# Designing an antibody Fv against a DUF4326 domain-containing protein

This site on a DUF4326 domain-containing protein from Pseudomonadota mixes arginine-rich loops with a tryptophan and nearby helices. A binder must accommodate charged groups while covering nonpolar surface. All structures and binding effects described here are computed predictions, not laboratory measurements.

Target: MTPQRIVLSRRAGFDLQALSHALNGLPAQSVARPGRWGNPFTIDDVVAELGVDGAKAQAEAVARYSRWVRGELVMERAPPALEEIRAALAGRNLACWCKAGTPCHADTLIALANA

Starting Fv: VH: EVQLVESGGGLVQPGGSLRLSCAASGFTFSDYGMNWVRQAPGKGLEWVGEIESKDLGGTTHYAESVKGRFTISRDDSKNSLYLQMNSLKTEDTAVYYCARDTISGRSAGGGDVGMDPWGQGTTVTVSS VL: DIVMTQTPLSLSVTPGQPASISCKSSQSLLFSDGDTFLNWVLQKPGQSPQRLIYEVSNRASGVPDRFSGSGSGTDFTLKISRVEAEDVGVYYCMQAPDGYTFGQGTKLEIK

Modelled complex:
Amino acid sequence: MTPQRIVLSRRAGFDLQALSHALNGLPAQSVARPGRWGNPFTIDDVVAELGVDGAKAQAEAVARYSRWVRGELVMERAPPALEEIRAALAGRNLACWCKAGTPCHADTLIALANA
Amino acid sequence: EVQLVESGGGLVQPGGSLRLSCAASGFTFSDYGMNWVRQAPGKGLEWVGEIESKDLGGTTHYAESVKGRFTISRDDSKNSLYLQMNSLKTEDTAVYYCARDTISGRSAGGGDVGMDPWGQGTTVTVSS
Amino acid sequence: DIVMTQTPLSLSVTPGQPASISCKSSQSLLFSDGDTFLNWVLQKPGQSPQRLIYEVSNRASGVPDRFSGSGSGTDFTLKISRVEAEDVGVYYCMQAPDGYTFGQGTKLEIK
């Protein structure tokens, strides 16, 4: 089974693991902030820094995440190691609040964990 | 730089109607859900309701105390949130705040769940 | 419906002393993804509310490290290690399953 993104919902009746299992039989893992797998690069920070609209800011924040986790962008907080990503996230659907079809760091983590 | 400014408050009689507005700036308004929260004089905060971003379905949700009487809407082209209040009661007297939902369909790593920032409020007085 | 109960409702503290505020929910706030969506909000006198703590223990931007949140399930605590004059106001816990629910608020004053 190929790991997929899942969009989180806070509505009554939402059950992440049940939804994930029904989708493709895989367990799920949330990668949203403020958890350890969250993207530290926020849209608000990118908008403030670059003055771009929300869609462009989202793409930039995800691009920064991809560079950071690959060691191509350094900041005070170190990214999770590739070994940790594989051990924790391989074979799991990854859940976040990002709308389906928009850029999300979950796509980066799926690719790294299951390469 | 993110700002929310409420307007439209005033004095209204029981059974009357009033429409509140919230003008947003400094962020891509259409990407975010929005909330109304009220505070009666000398009392605590009470959530009134929310409207989701269009990308997340654009649906509205209300507290039981206002369901059927209040309607939340938004106009993304004007960066504006609205609260239509009908059949007003004296217990609806409060300062009304709008607040940006932190969840966005373009959050690029998730939003935490909550409300930030909040507007400065507009006062509604329902009295004979 | 989830009820959020704060204790105490009022607190008078000598500057430099610690303060602790309890928030109890009528049912577990553990969400199906493993998150607990418990926030703390501060309303200073004459101001609109502002976010203080999100997801139990994470400080919002600009919030001093003397503020800390803890707890799980139904029991949550906000602590201020050393109360300062600028900390006066009303503190609310807030949860977010389907809609938002606030506690009654805890008014903090300086003795």
């Amino acid at each position: 089974m190929t790991p997929q993104r899942i969009v989180l919902s806070r509505r009554a009746g939402f059950d992440l693991q049940a939804l994930s299992h029904a989708l493709n039989g895989l367990p799920a893992q949330s990668v949203a902030r403020p958890g350890r797998w969250g993207n530290p690069f926020t849209i608000d920070d990118v908008v403030a820094e670059l003055g771009v609209d929300g869609a462009k800011a989202q793409a930039e924040a995800v691009a920064r995440y991809s560079r950071w986790v690959r060691g191509e962008l350094v900041m005070e907080r170190a990214p999770p190691a590739l070994e940790e990503i594989r051990a924790a996230l391989a074979g799991r659907n990854l859940a976040c609040w990002c709308k389906a079809g928009t850029p999300c760091h979950a796509d980066t983590l799926i690719a790294l964990a299951n390469a | 730089e993110v700002q929310l400014v409420e307007s439209g408050g005033g004095l209204v009689q029981p059974g009357g109607s009033l429409r509140l507005s919230c003008a947003a700036s400094g962020f891509t308004f259409s990407d975010y859900g929005m909330n109304w929260v009220r505070q009666a004089p000398g009392k605590g905060l009470e959530w009134v309701g929310e409207i989701e971003s269009k990308d997340l379905g654009g649906t509205t949700h209300y507290a039981e105390s206002v369901k059927g009487r209040f309607t939340i809407s938004r106009d993304d082209s004007k960066n504006s949130l609205y609260l239509q209040m009908n059949s007003l009661k004296t217990e609806d007297t409060a300062v009304y705040y709008c607040a940006r939902d932190t969840i966005s369909g373009r959050s690029a790593g998730g939003g935490d769940v909550g409300m930030d920032p909040w507007g400065q409020g507009t006062t509604v007085t329902v009295s004979s | 419906d989830i009820v959020m109960t704060q204790t105490p409702l009022s607190l008078s503290v000598t500057p430099g002393q610690p303060a602790s505020i309890s928030c109890k929910s009528s049912q577990s706030l553990l969400f199906s993804d493993g998150d607990t969506f418990l926030n703390w909000v501060l309303q200073k006198p004459g101001q609109s509310p502002q976010r203080l703590i999100y997801e139990v223990s994470n400080r919002a931007s600009g919030v001093p490290d003397r503020f800390s949140g803890s707890g799980s399930g139904t029991d949550f605590t906000l602590k201020i290690s050393r109360v300062e004059a600028e900390d006066v106001g009303v503190y609310y816990c807030m949860q977010a399953p389907d809609g938002y629910t606030f506690g009654q608020g805890t008014k903090l004053e300086i003795k």

Numbering is sequential along each chain. Binder residues are labelled VH or VL, and each step mutates the parent, the best design so far.

## Step 1

What happens with tyrosine in place of VH Arg106, alanine in place of VH Gly109 and aspartate in place of VH Val113?

Result: Predicted affinity falls sharply. In the parent, these positions touch target Ala55, Gln58, Arg33 and Trp97. The mutant cannot be placed reliably, so a penalty for putting charge against Trp97 is only a possibility.

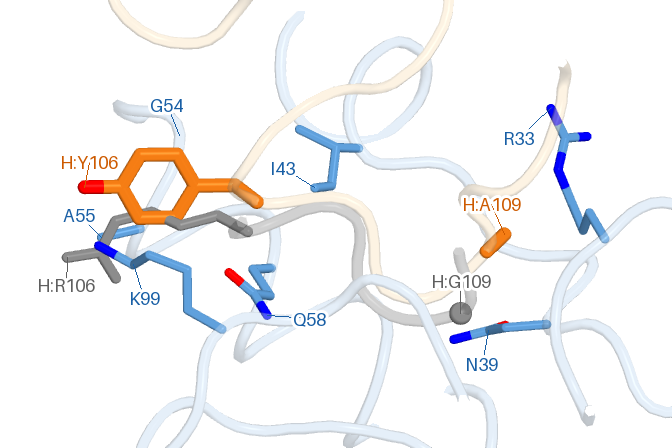
VH Gly109Ala and Arg106Tyr near target Arg33 and Gln58, with old side chains gray, new ones orange and target residues blue. Dashes in these pictures mark polar contacts in a single prediction; a bond that most other predictions lack is treated as absent in the text.

## Step 2

What about tyrosine in place of VH Arg106, isoleucine in place of VH Val113 and alanine in place of VL Glu55?

Result: Predicted affinity rises, and this becomes the parent. Tyrosine gives up arginine's hydrogen bond to target Gln58 but extends packing to Gly54 and Thr102. Isoleucine and alanine maintain contact with target Trp97 and Pro34, respectively. Broader packing may help, though no mutation can be credited alone.

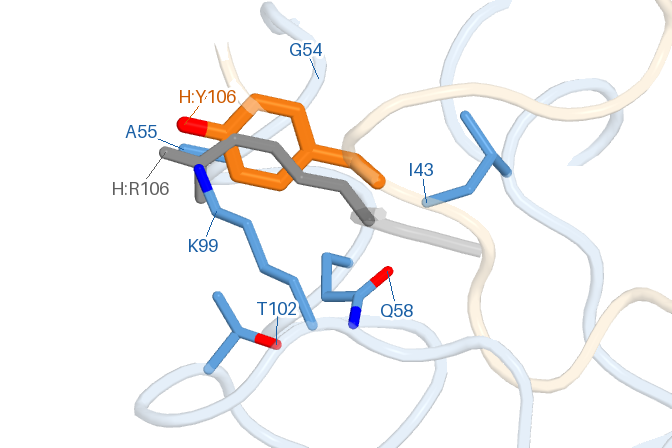
VH Arg106Tyr beside target Gly54, Ala55 and Gln58.

## Step 3

How does tyrosine in place of VH Asp101 fare alongside leucines in place of VH Tyr106 and Ser107?

Result: The design ranks far lower. No dependable complex emerges to explain why, although removing aspartate's charge forfeits its salt bridge with target Arg10.

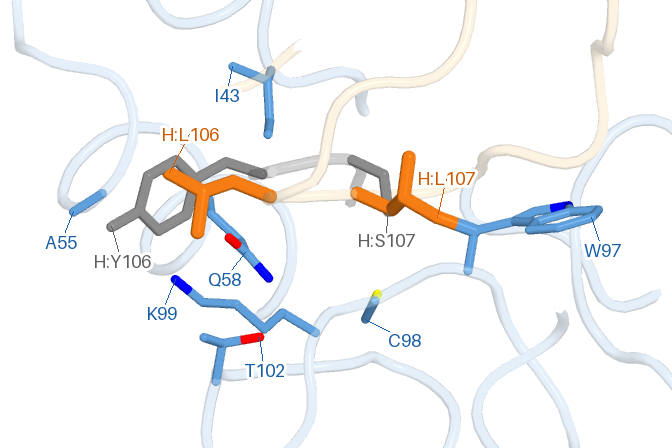
VH Tyr106Leu and Ser107Leu near target Gln58 and Trp97.

## Step 4

What does glycine in place of VL Pro97 do?

Result: It is expected to reduce affinity. Proline rests against target Arg10 and hydrogen-bonds to it through the backbone, whereas glycine hardly reaches it. The ring probably supplies both surface and rigidity.

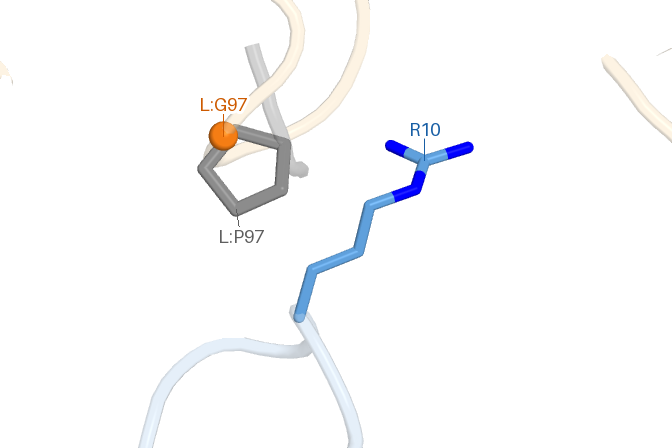
VL Pro97Gly beside target Arg10.

## Step 5

What follows from aspartate in place of VL Tyr100?

Result: Predicted affinity decreases. Tyrosine's hydrogen bond to target Arg10 disappears, and aspartate finds no lasting partner. Despite its complementary charge, it may be too short.

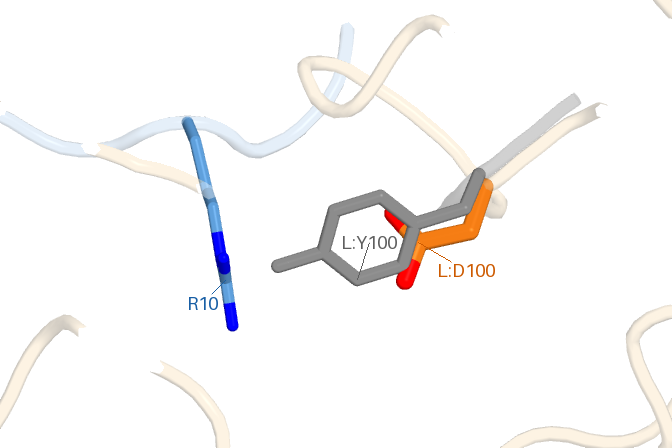
VL Tyr100Asp beside target Arg10.

## Step 6

How does valine in place of VL Phe31 fare?

Result: The design is predicted to bind much worse. Phenylalanine lies against target Trp97, while valine makes no consistent contact. VL Pro97 and Tyr100 also lose interactions with target Arg10, suggesting that the ring supports the neighbouring loop.

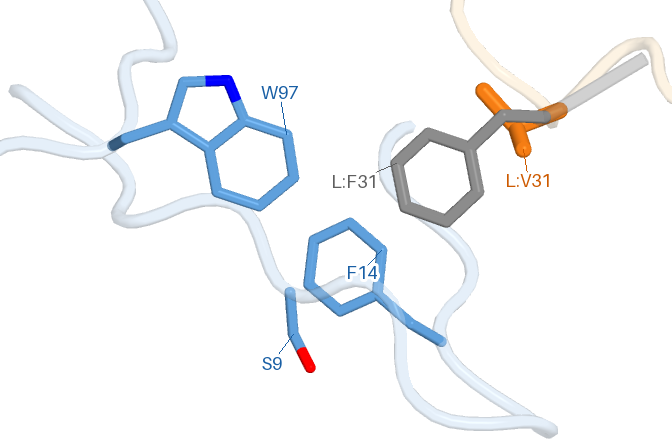
VL Phe31Val near target Ser9, Phe14 and Trp97.

## Step 7

What changes with asparagine in place of VH Ser107?

Result: Predicted affinity increases, and the mutation is carried forward. Backbone hydrogen bonds to target Arg33 and Gln58 persist. The new side chain also packs against target Trp97 and hydrogen-bonds to the backbone of Trp97 and Cys98. Its amide apparently reaches groups that serine cannot, outweighing a lost salt bridge between VH Glu50 and target Arg10.

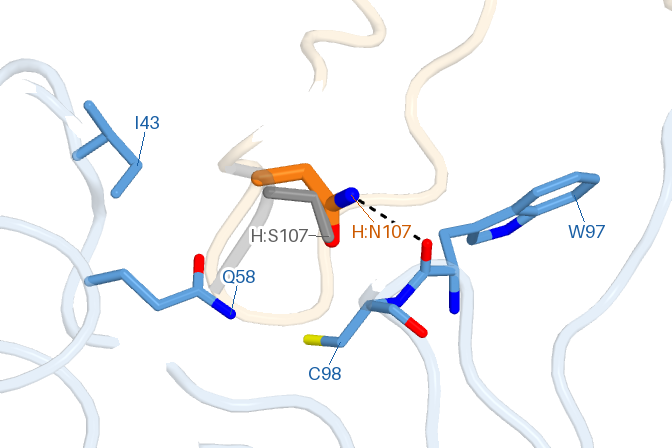
VH Ser107Asn beside target Trp97 and Cys98.

## Step 8

What about methionines in place of VH Asn107 and Ile113, with tyrosine in place of VL Ala55?

Result: Predicted affinity falls steeply. Both methionines touch target Trp97, and tyrosine touches target Pro34, but the amide's hydrogen bonds vanish. So do backbone bonds from VH Ala108 to target Gln58 and VH Gly111 to target Arg33. Packing seems a poor substitute, though the mutations' effects cannot be separated.

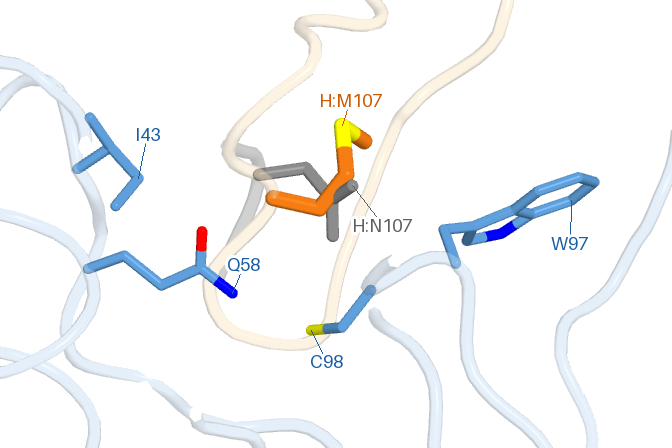
VH Asn107Met beside target Trp97 and Cys98.

## Step 9

What does alanine in place of VH Asn107 do?

Result: The design ranks lower. Alanine only grazes target Ile43, Gln58 and Cys98, losing the position's hydrogen bonds and its packing against target Trp97. This supports a specific role for the amide.

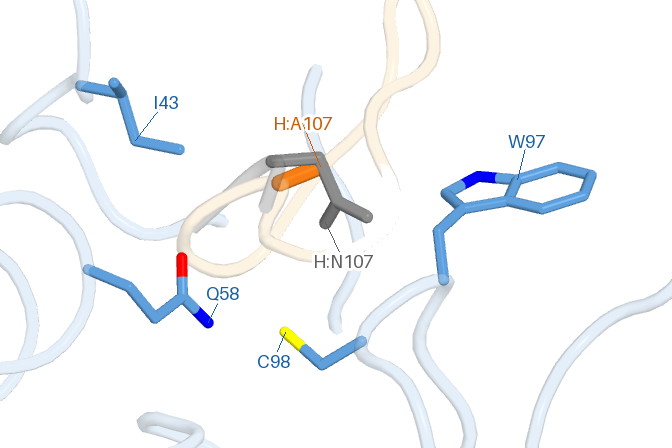
VH Asn107Ala near target Ile43, Gln58 and Cys98.

## Step 10

What happens with glycine in place of VH Ala108?

Result: Predicted affinity decreases. Backbone bonds to target Arg33 and Gln58 survive, but packing against Ile43 goes. Alanine's methyl group probably provides useful nonpolar contact and may restrain the loop.

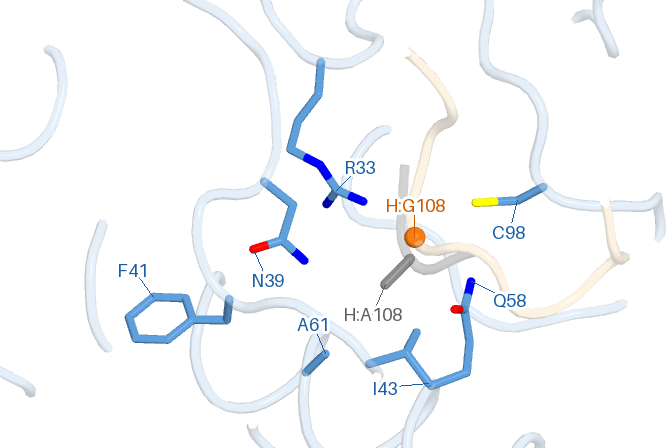
VH Ala108Gly near target Arg33, Ile43 and Gln58.

## Step 11

How does tryptophan in place of VL Asp98 fare?

Result: It is expected to reduce affinity. Aspartate forms a salt bridge with target Arg11 and hydrogen-bonds to the Ala12 backbone. Tryptophan merely brushes target Arg10 and Ala12, suggesting that charge matters more here than bulk.

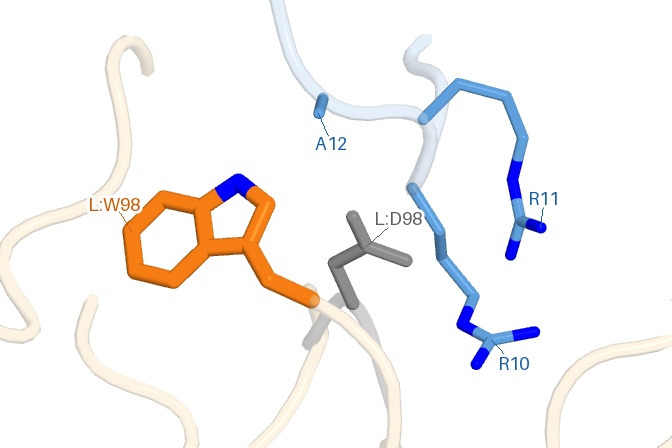
VL Asp98Trp beside target Arg10, Arg11 and Ala12.

## Step 12

What follows from aspartate in place of VH Leu56, leucine in place of VL Tyr54 and histidine in place of VL Tyr100?

Result: The design is predicted to bind worse. Aspartate trades packing against target Lys99 for a salt bridge, and the new leucine, like its predecessor, offers little contact. Histidine loses tyrosine's bond to target Arg10, while VH Glu50 and His61 release target Arg11. These losses may outweigh the gains.

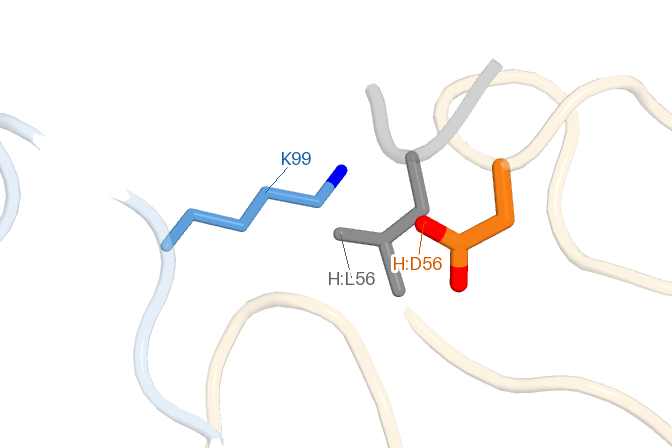
VH Leu56Asp beside target Lys99.

## Step 13

What do tyrosines in place of VH Asp55, Gly110 and Asp112 do?

Result: Predicted affinity falls greatly. VH Tyr112 gains contacts with target Arg33 and Pro34, but VH Tyr110 adds little, and VH Tyr55 replaces the salt bridge to target Lys99 with packing. VH Asn107 loses its hold on target Trp97 and Gln58, perhaps because the added bulk distorts CDR-H3.

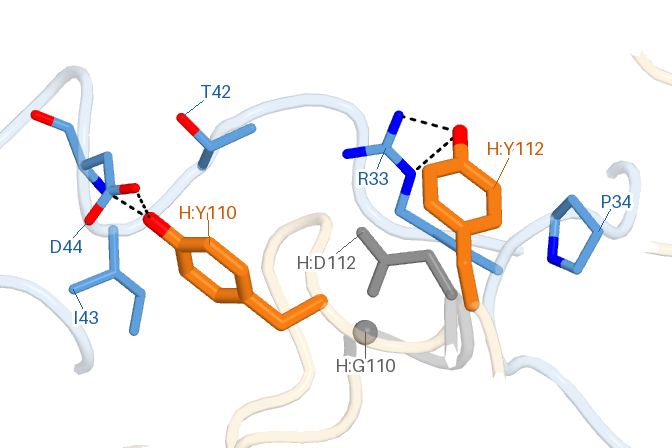
VH Gly110Tyr and Asp112Tyr near target Arg33, Pro34 and Asp44.

## Step 14

What about asparagine in place of VH Asp31, alanine in place of VH Asn107 and phenylalanine in place of VL Pro97?

Result: The design ranks far lower. In the parent, VH Asp31 scarcely meets the target, while the others engage target Trp97 and Arg10. The alanine was unfavorable alone and may contribute, but the mutant's placement is too uncertain to interpret.

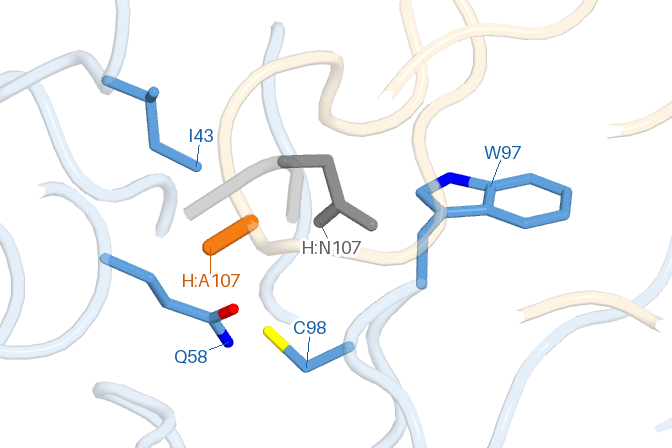
VH Asn107Ala near target Gln58, Trp97 and Cys98.

## Which design ranks highest?

The step 7 design does, carrying VH Tyr106, Asn107 and Ile113 with VL Ala55. It is predicted to bind far better than the start, with moderate confidence in the modelled interface.

Final Fv: VH: EVQLVESGGGLVQPGGSLRLSCAASGFTFSDYGMNWVRQAPGKGLEWVGEIESKDLGGTTHYAESVKGRFTISRDDSKNSLYLQMNSLKTEDTAVYYCARDTISGYNAGGGDIGMDPWGQGTTVTVSS VL: DIVMTQTPLSLSVTPGQPASISCKSSQSLLFSDGDTFLNWVLQKPGQSPQRLIYAVSNRASGVPDRFSGSGSGTDFTLKISRVEAEDVGVYYCMQAPDGYTFGQGTKLEIK

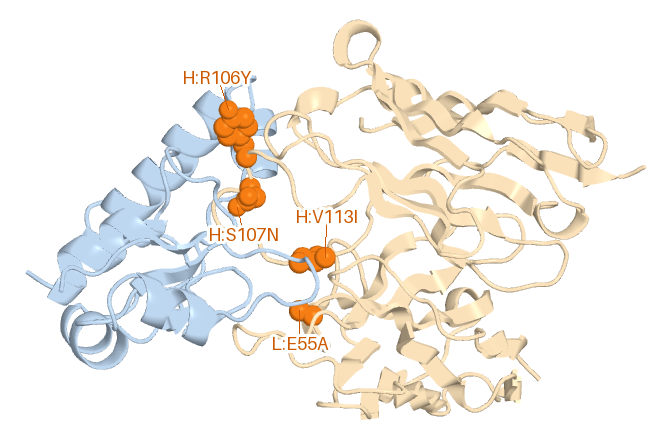
The final complex, with the target pale blue, the binder pale orange and mutated side chains as orange spheres.

## What does this target want from a binder?

The predictions favor a CDR-H3 whose backbone bonds to target Arg33 and Gln58, with an amide at VH 107 and a methyl group at VH 108. Tyrosine at VH 106, isoleucine at VH 113 and alanine at VL 55 are supported only as a set.

Around target Trp97, they favor nonpolar side chains, especially the ring of VL Phe31. The basic residues pair with acids: target Arg10 with VH Asp101, target Arg11 with VH Glu50, VH Glu52 and VL Asp98, and target Lys99 with VH Asp55. VL Pro97 and Tyr100 also hold target Arg10.

The predictions disfavor shrinking VL Phe31, Pro97 or Tyr100, exchanging well-placed polar groups for hydrophobic bulk and, less certainly, crowding the glycine-rich stretch of CDR-H3.